Side-chain substitutions in an antibody Fv directed at a head-tail connector protein

The target was the head-tail connector protein of Clostridium paraputrificum: MNIPKELIEEIKDYLNVYDEKDEVIENIILEAQIYIDTTVGEAYKNNEKKSRLAKVLLKKLCSDLYDNRSMNITSQVKRDTIAQTILDALSLESEGEYV

The starting Fv comprised a heavy chain (HC) and a light chain (LC), each numbered sequentially: VH: EVQLVQSGAEVKKPGASVKVSCKASGYIISQRFMYWVRQAPGQGLEWIGEILSEPDYKNFNEKFKSRATLTVDTSTSTAYLELSSLRSEDTAVYYCARGQGMAYWGQGTLVTVSS VL: DIQMTQSPSSLSASVGDRVTITCKASQNIYSYLAWFQQKPGKAPKGLIRSASTLQSGVPSRFSGSGSGTDFTLTISSLQPEDFATYYCQQDRSLQDTFGQGTKVEIK

Backbone model:
Amino acid sequence: MNIPKELIEEIKDYLNVYDEKDEVIENIILEAQIYIDTTVGEAYKNNEKKSRLAKVLLKKLCSDLYDNRSMNITSQVKRDTIAQTILDALSLESEGEYV
Amino acid sequence: EVQLVQSGAEVKKPGASVKVSCKASGYIISQRFMYWVRQAPGQGLEWIGEILSEPDYKNFNEKFKSRATLTVDTSTSTAYLELSSLRSEDTAVYYCARGQGMAYWGQGTLVTVSS
Amino acid sequence: DIQMTQSPSSLSASVGDRVTITCKASQNIYSYLAWFQQKPGKAPKGLIRSASTLQSGVPSRFSGSGSGTDFTLTISSLQPEDFATYYCQQDRSLQDTFGQGTKVEIK
């Protein structure tokens, strides 16, 4: 997976860390994006609405990872009702009350 | 047994604002999408927008984006649609809806805009 | 915006008939299509989501099929309570759009 420069800059702006190394931000984006895609699949990417919602989650996960670089993303998301609500909305197979 | 109960009919003059409420029972309103749709007399359905208040996510029909405000008051389990700068063509029944694929709808609120 | 065009605009059928309503999208919407039923004087309700997934509590005589641009709602054996207007809706784009509706009248 190649992380576009535009996305690196967008995340830096969101985090207000423009002086951070691109590699640090790229690795955080990669970890968060892989987690989303392995959790709900990639079908959401063909939906404009779901893609916009997925970026909201990506930014949230990147912020959490940047603030707590030793944190396990899987453990964090399981305890995060906001993250779970978005993950349910991204899934085509969701039957939950979150969508 | 989730129910959506909307506020009563309103009559407004052009240029005014209206605030339609949609009270939800039986779930946590801030953690679920609420959709808003309207239907002019004798016409089809028109999507207005949607809100998820935790996290703050809103998406609007561009036609309404400058005049519509969507909010949720979690303490009363109530969602609100506010539409400003009303015109006669805004006369419609306004619906809130929820669930995957907008499965469940409120009873509707008739807003009449006339001079 | 993605335009949704329903056919026919109206139809008359007898109880027990198989009824088919079509919905055509102006662009590929994959399977991001829902069907709604609205009886006279009532709010709409969801029938089908994701092109073919039946909503909870909806009778099995209703089914949906299709993907891409061409979609179909089928009522296998029309009942008196199925007299209504049916709408399709896409939510693939940031701008949701509905079809113009199909009115089903009982002969």
């Amino acid at each position: 997976m190649n992380i576009p420069k535009e996305l690196i800059e967008e995340i830096k702006d969101y985090l207000n860390v423009y002086d951070e190394k691109d590699e640090v931000i790229e690795n955080i984006i990669l970890e968060a994006q892989i987690y989303i895609d392995t959790t709900v699949g990639e079908a959401y990417k063909n939906n404009e609405k779901k893609s916009r919602l997925a970026k909201v989650l990506l930014k949230k996960l990147c912020s959490d990872l940047y603030d707590n670089r030793s944190m396990n993303i899987t453990s964090q998301v399981k305890r995060d009702t906001i993250a779970q609500t978005i993950l349910d909305a991204l899934s085509l197979e969701s039957e939950g009350e979150y969508v | 047994e989730v129910q959506l109960v909307q506020s009563g009919a309103e009559v407004k003059k052009p240029g005014a604002s209206v605030k339609v409420s949609c009270k939800a029972s039986g779930y946590i309103i801030s953690q679920r999408f609420m959709y808003w749709v309207r239907q002019a007399p004798g016409q089809g359905l028109e999507w207005i927008g949607e809100i998820l208040s935790e996290p703050d996510y809103k998406n609007f029909n561009e036609k309404f984006k400058s005049r519509a405000t969507l909010t949720v008051d979690t303490s009363t389990s109530t969602a609100y649609l506010e539409l400003s700068s009303l015109r006669s063509e805004d006369t419609a029944v306004y619906y809130c809806a929820r669930g995957q694929g907008m499965a469940y709808w409120g009873q509707g609120t008739l807003v009449t805009v006339s001079s | 915006d993605i335009q949704m065009t329903q056919s026919p605009s109206s139809l008359s059928a007898s109880v027990g008939d198989r009824v088919t309503i079509t919905c055509k999208a102006s662009q590929n919407i994959y399977s991001y299509l829902a069907w709604f039923q609205q009886k006279p004087g009532k709010a709409p309700k969801g029938l089908i989501r994701s092109a073919s997934t039946l909503q909870s509590g909806v009778p099995s005589r209703f089914s949906g099929s299709g993907s891409g641009t061409d979609f179909t709602l089928t009522i296998s054996s029309l009942q008196p309570e199925d007299f209504a207007t049916y709408y399709c809706q896409q939510d693939r784009s940031l701008q949701d759009t509905f079809g113009q509706g199909t009115k089903v009248e009982i002969k």

All structures were predicted, and every statement about binding rests on their computed interfaces rather than on measurement.

The first variant, HC Pro55Tyr, replaced a CDR-H2 proline that lay against target Ile82 and Ile86. Predicted affinity matched that of the starting design, which remained the reference, the best design so far. The tyrosine additionally reached target Val56, Leu57 and Lys60 and hydrogen-bonded to the Ala83 backbone. The contacts did not explain why this broader footprint brought no gain.

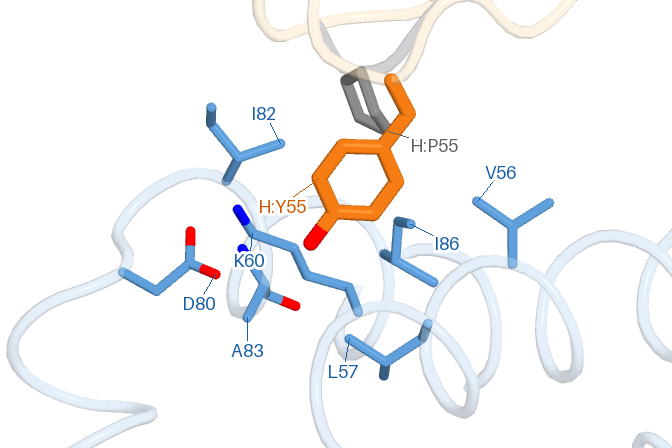
HC Pro55Tyr near target Val56, Leu57, Lys60, Ile82 and Ile86, with the old side chain gray, the new one orange and target residues blue. Dashes in these pictures mark polar contacts in a single prediction; the text counts only contacts that most of the models share.

HC Arg32His altered a CDR-H1 residue that only grazed target Tyr98. The predicted effect was neutral. Histidine made similarly faint contact with target Thr85, suggesting that neither side chain contributed much.

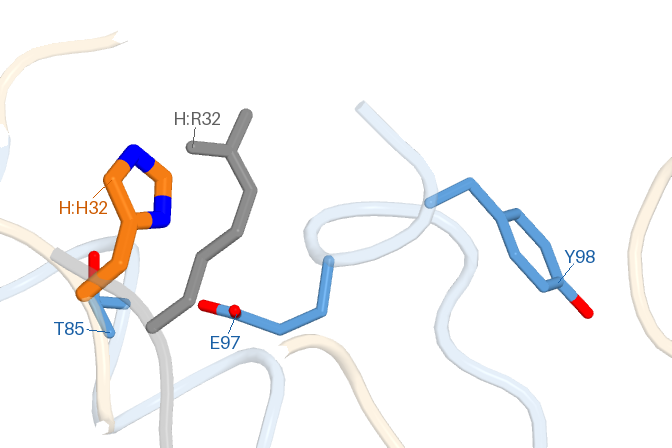
HC Arg32His with target Thr85, Glu97 and Tyr98.

Next door, HC Gln31Thr shortened a residue at the fringe of target Thr81 and Thr85. The modelled interaction held steady. Threonine still brushed Thr85, consistent with a peripheral position.

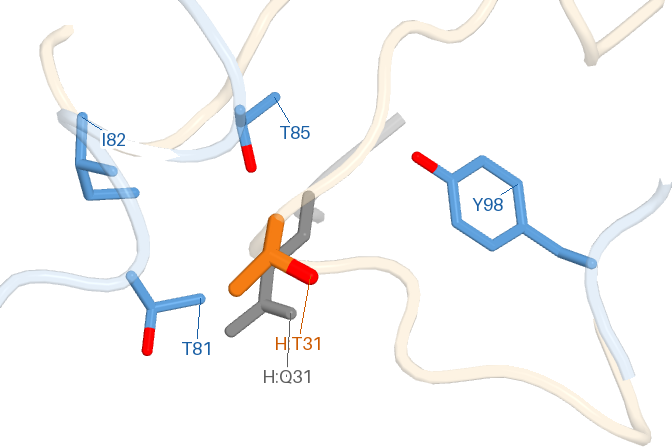
HC Gln31Thr with target Thr81, Ile82, Thr85 and Tyr98.

LC Tyr30Ser removed a CDR-L1 ring that rested on target Asn46. Predicted affinity fell sharply. Serine found no lasting contact, and nearby LC Tyr32 lost both its hydrogen bond and its packing with Asn46. The larger side chain had probably helped hold this patch together.

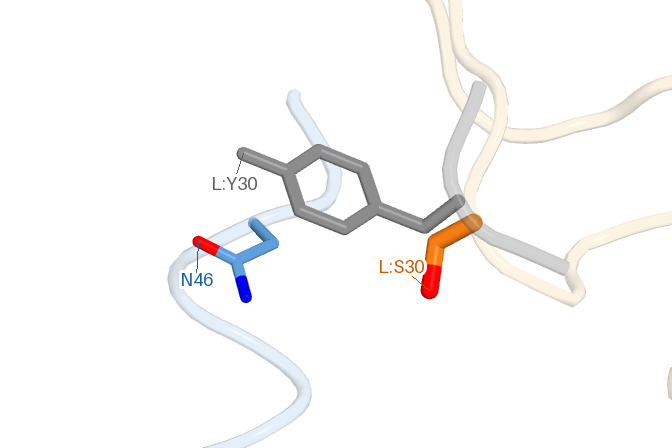
LC Tyr30Ser with target Asn46.

HC Glu54Phe + LC Leu94Trp changed a CDR-H2 glutamate that skimmed target Ile82 and a CDR-L3 leucine seated against target Glu48, Lys49 and Arg52. The pair underperformed the reference in silico. Phenylalanine settled against Ile82, while tryptophan kept the backbone hydrogen bond to Glu48 but lost the packing there. The backbone bond from HC Lys58 to target Arg52 also disappeared. The indole may have fitted poorly, although neither substitution was tested alone.

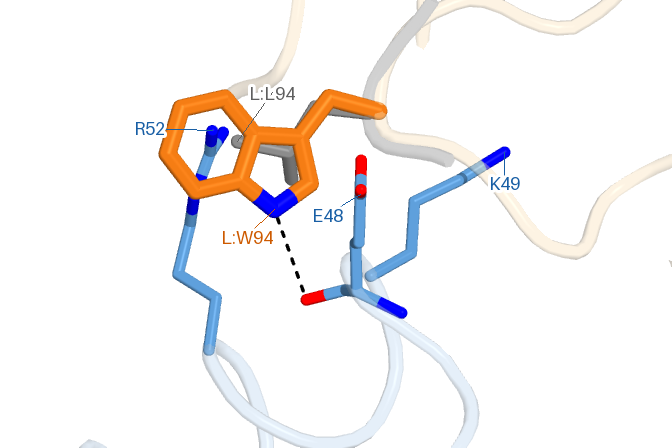
LC Leu94Trp with target Glu48, Lys49 and Arg52.

HC Lys58Trp + LC Arg92Leu replaced two basic residues. The CDR-H2 lysine bonded through its backbone to target Arg52, and the CDR-L3 arginine formed hydrogen bonds with the backbone of target Asn46 and Glu48. The predicted effect was strongly negative. No reliable binding pose emerged, so the loss of polar side chains was a plausible cause that could not be assigned to either site.

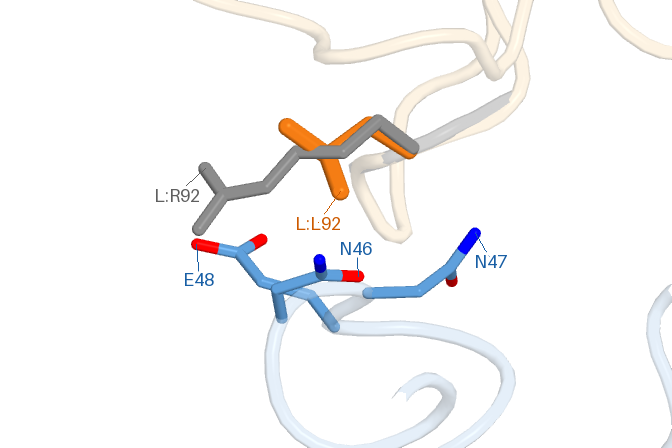
LC Arg92Leu, laid onto the earlier design's pose, with target Asn46, Asn47 and Glu48.

LC Arg49Ile + LC Asp96Tyr exchanged a framework arginine in marginal contact with target Leu92 and Ser94, and a CDR-L3 aspartate salt-bridged to target Lys49. Predicted affinity stayed about level. The pose shifted, leaving isoleucine without a steady partner and tyrosine just reaching Lys49, and hydrogen bonds to target Arg52 and Asn46 were lost. New contacts from HC Phe33 and HC Tyr35 to Lys49 may have compensated.

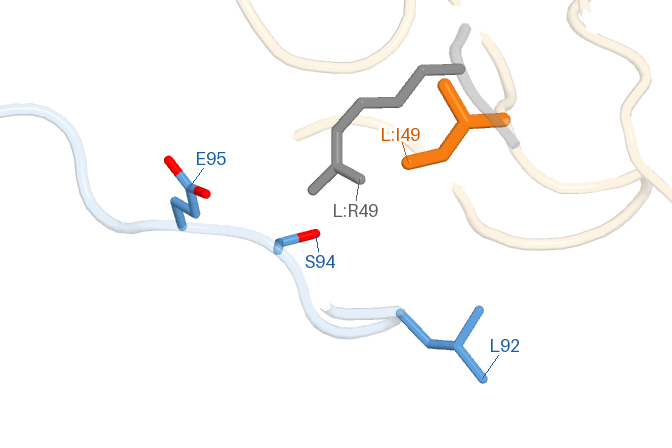
LC Arg49Ile with target Leu92, Ser94 and Glu95.

HC Gln31Arg + LC Tyr30Glu put charges in place of the glutamine bordering target Thr81 and Thr85 and the tyrosine covering target Asn46. The modelled interaction became much weaker, and the complex could not be placed with confidence. The earlier serine result made loss of the tyrosine a likely cause, without excluding an effect of the arginine.

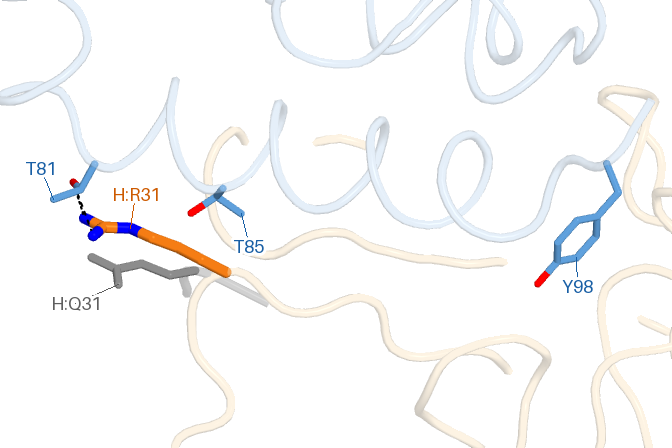
HC Gln31Arg with target Thr81, Thr85 and Tyr98.

LC Ser93Leu enlarged a CDR-L3 residue that scarcely met target Glu48 and Lys49. Predicted affinity was far lower, with no dependable pose. Both flanking residues bonded to the target through their backbones, so a bulky side chain between them may have disturbed a closely fitted loop.

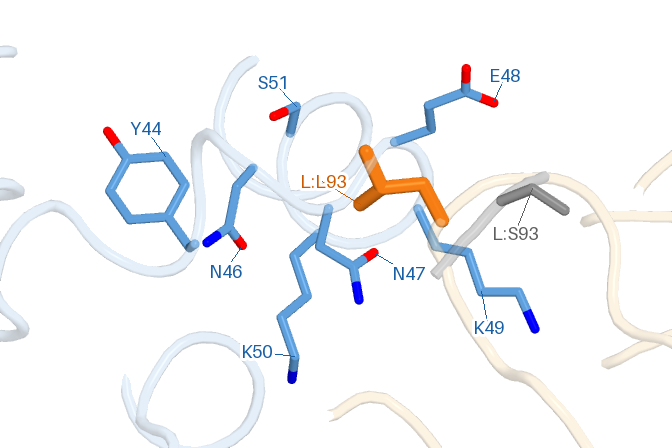
LC Ser93Leu, laid onto the earlier design's pose, with target Tyr44 and Asn46 through Ser51.

LC Tyr30Gly deleted the side chain lying on target Asn46. This variant underperformed in silico by a wide margin. As with serine, the position lost steady contact and LC Tyr32 disengaged from Asn46, again pointing to a need for bulk.

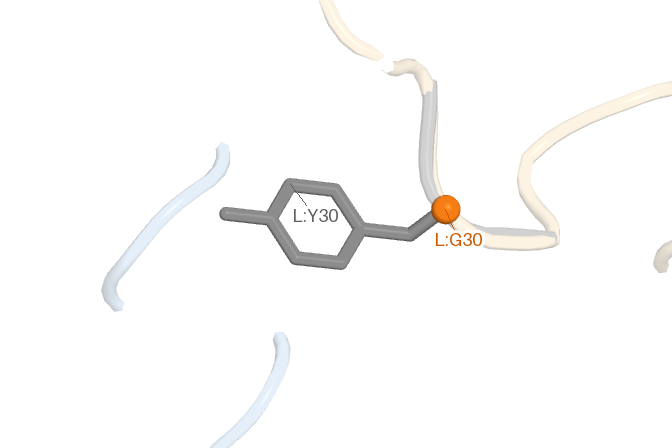
LC Tyr30Gly, with the old binder laid onto the new pose and no target residue close enough to be drawn.

LC Arg49Lys preserved the charge of the framework residue at the edge of target Leu92 and Ser94. There was no appreciable change in predicted affinity. Lysine only grazed target Gly96, apparently trading one marginal contact for another.

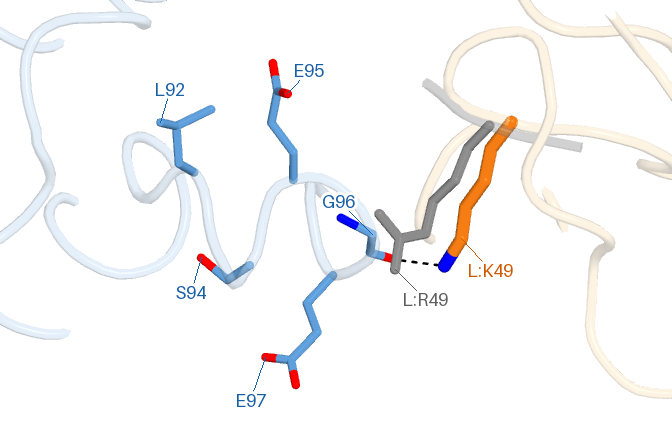
LC Arg49Lys with target Leu92 and Ser94 through Glu97.

LC Tyr32Trp expanded a CDR-L1 ring that lay against target Asn46, Asn47 and Lys50 and hydrogen-bonded to Asn46 and the Ala43 backbone. Predicted affinity rose, and the variant became the reference. Tryptophan retained a hydrogen bond to Asn46 and packed against Ala43, Asn47, Lys50 and Leu92. Elsewhere, HC Trp47 and HC Asn59 closed on target Lys49, and LC Arg49 bonded to the backbone of target Leu92. The broader indole probably bridged the two target segments better, outweighing lost hydrogen bonds to Ala43 and Arg52.

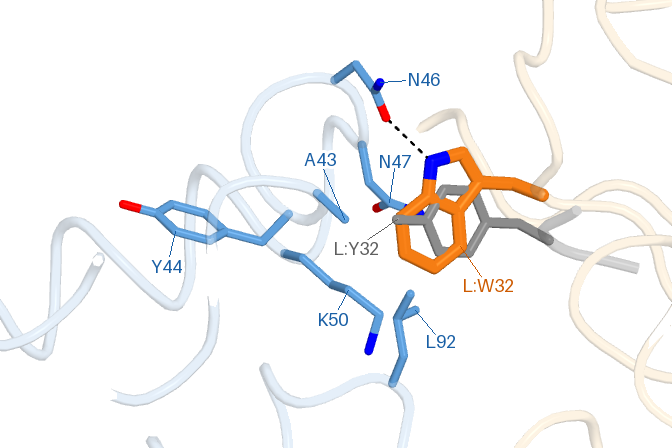
LC Tyr32Trp with target Ala43, Asn46, Asn47, Lys50 and Leu92.

On this background, LC Leu94Phe + LC Asp96Glu modified the leucine against target Glu48, Lys49 and Arg52 and the aspartate paired with Lys49. The modelled interaction was about as strong as before. Both replacements kept those contacts, as their similar chemistry would suggest. HC Trp47, HC Tyr57 and HC Asn59 lost contacts with target Lys49, perhaps offset by a new salt bridge from HC Arg32 to target Glu95. The pair was not retained.

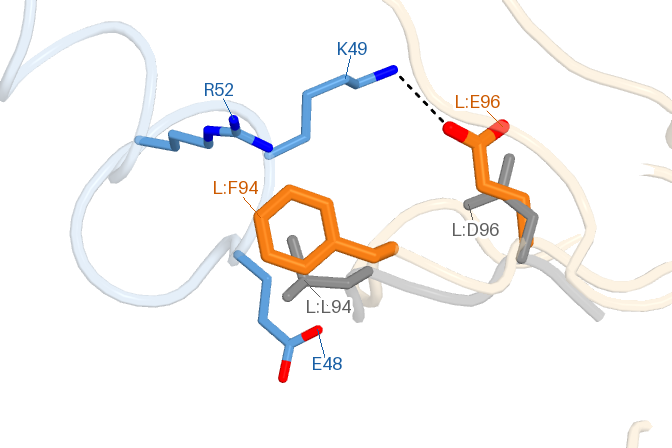
LC Leu94Phe + LC Asp96Glu with target Glu48, Lys49 and Arg52.

HC Gln100Lys changed a CDR-H3 glutamine that, in the reference, hydrogen-bonded to the backbone of target Ser91. The predicted effect was positive, and the substitution was carried forward. Lysine bonded to the backbone of target Asp88, Ser91 and Glu93 and lay against Glu95, while HC Arg32 gained a salt bridge to Glu95 and contact with Tyr98. The ammonium group probably suited the carbonyl oxygens exposed where the target helix gave way to a loop.

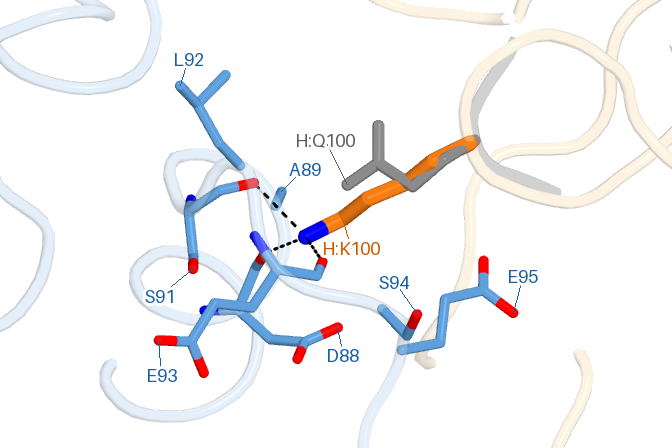
HC Gln100Lys with target Asp88, Ser91, Glu93 and Glu95.

HC Arg32His was then tested in the new reference, where the arginine formed salt bridges with target Asp88 and Glu95, bonded to the Gly96 backbone and leaned on Tyr98. Predicted affinity hardly moved, and arginine stayed. Histidine kept only packing against Glu95, suggesting that the salt bridges added little net benefit, as is common near solvent.

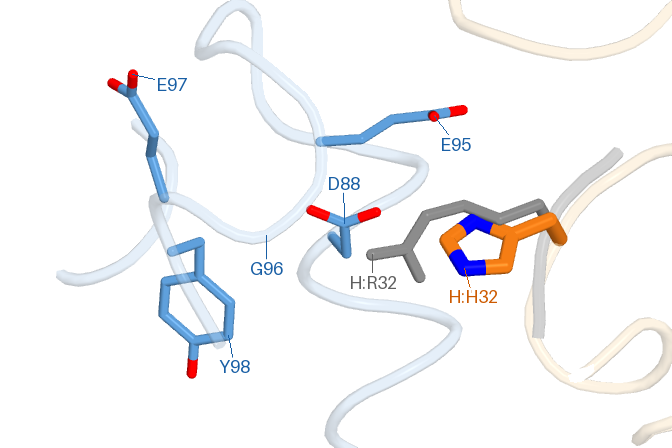
HC Arg32His with target Asp88 and Glu95 through Tyr98.

HC Pro55Val + HC Tyr57Met replaced two CDR-H2 residues: the proline on target Ile82 and Ile86, and a tyrosine that contacted target Arg52 and Leu53 and bonded to the Lys49 backbone. The variant outperformed the reference in silico and succeeded it. Valine kept both isoleucine contacts, methionine rested on Leu53, and HC Glu54 newly met target Thr81 and Thr85, although contacts with target Ala89 and Tyr98 were lost. The loop may have settled better against the helices, but the gain could be credited only to the pair.

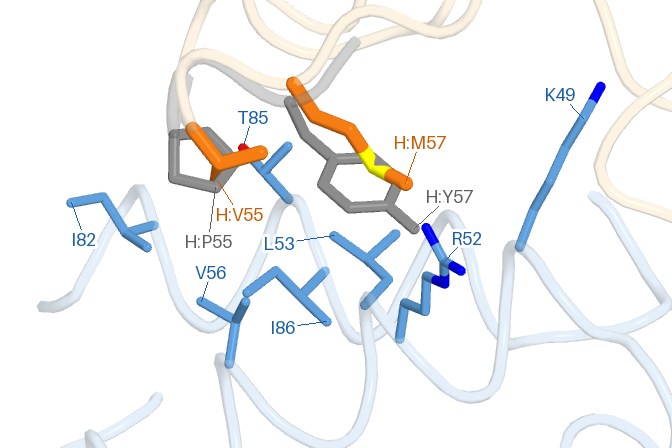
HC Pro55Val + HC Tyr57Met with target Lys49, Arg52, Leu53, Ile82, Thr85 and Ile86.

LC Tyr30Leu exchanged the ring on target Asn46 for an aliphatic side chain. The predicted effect was negligible, and tyrosine was kept. Leucine preserved the Asn46 packing, although LC Arg92 lost a salt bridge to target Glu48. Set beside serine and glycine, this implied that nonpolar bulk mattered more than aromaticity.

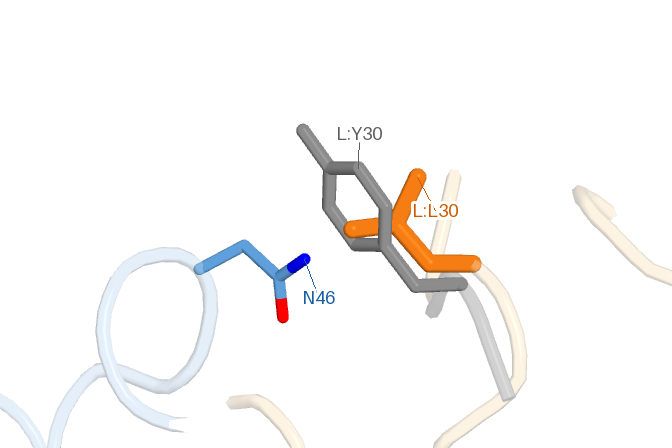
LC Tyr30Leu with target Asn46.

The best design overall carried LC Tyr32Trp + HC Gln100Lys + HC Pro55Val + HC Tyr57Met, with a confidently modelled interface and far higher predicted affinity than the start: VH: EVQLVQSGAEVKKPGASVKVSCKASGYIISQRFMYWVRQAPGQGLEWIGEILSEVDMKNFNEKFKSRATLTVDTSTSTAYLELSSLRSEDTAVYYCARGKGMAYWGQGTLVTVSS VL: DIQMTQSPSSLSASVGDRVTITCKASQNIYSWLAWFQQKPGKAPKGLIRSASTLQSGVPSRFSGSGSGTDFTLTISSLQPEDFATYYCQQDRSLQDTFGQGTKVEIK

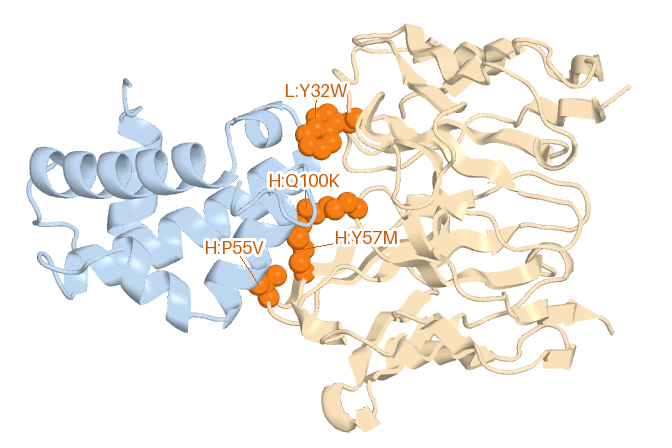
The whole final complex, with the target pale blue, the binder pale orange and side chains that differ from the start as orange spheres.

Taken together, the predictions favored a broad aromatic side chain at LC 32, spanning target Ala43, Asn47, Lys50 and Leu92, supported by tyrosine or leucine at LC 30 against Asn46. They favored lysine at HC 100 for the backbone of target Asp88, Ser91 and Glu93, and valine with methionine at HC 55 and HC 57 for the hydrophobic Ile82, Ile86 and Leu53. The best model also retained CDR-L3 backbone bonds to target Asn47 and Glu48, and paired target Lys49 with HC Glu50 and LC Asp96, although the latter acid was dispensable in one double variant.

The predictions disfavored very small residues at LC 30 and a bulky leucine at LC 93. They also argued against HC Lys58Trp + LC Arg92Leu, HC Gln31Arg + LC Tyr30Glu and, less severely, HC Glu54Phe + LC Leu94Trp, each judged only as a pair. Extra contacts alone, whether from tyrosine at HC 55 or from salt bridges at HC 32, were not enough to raise predicted affinity.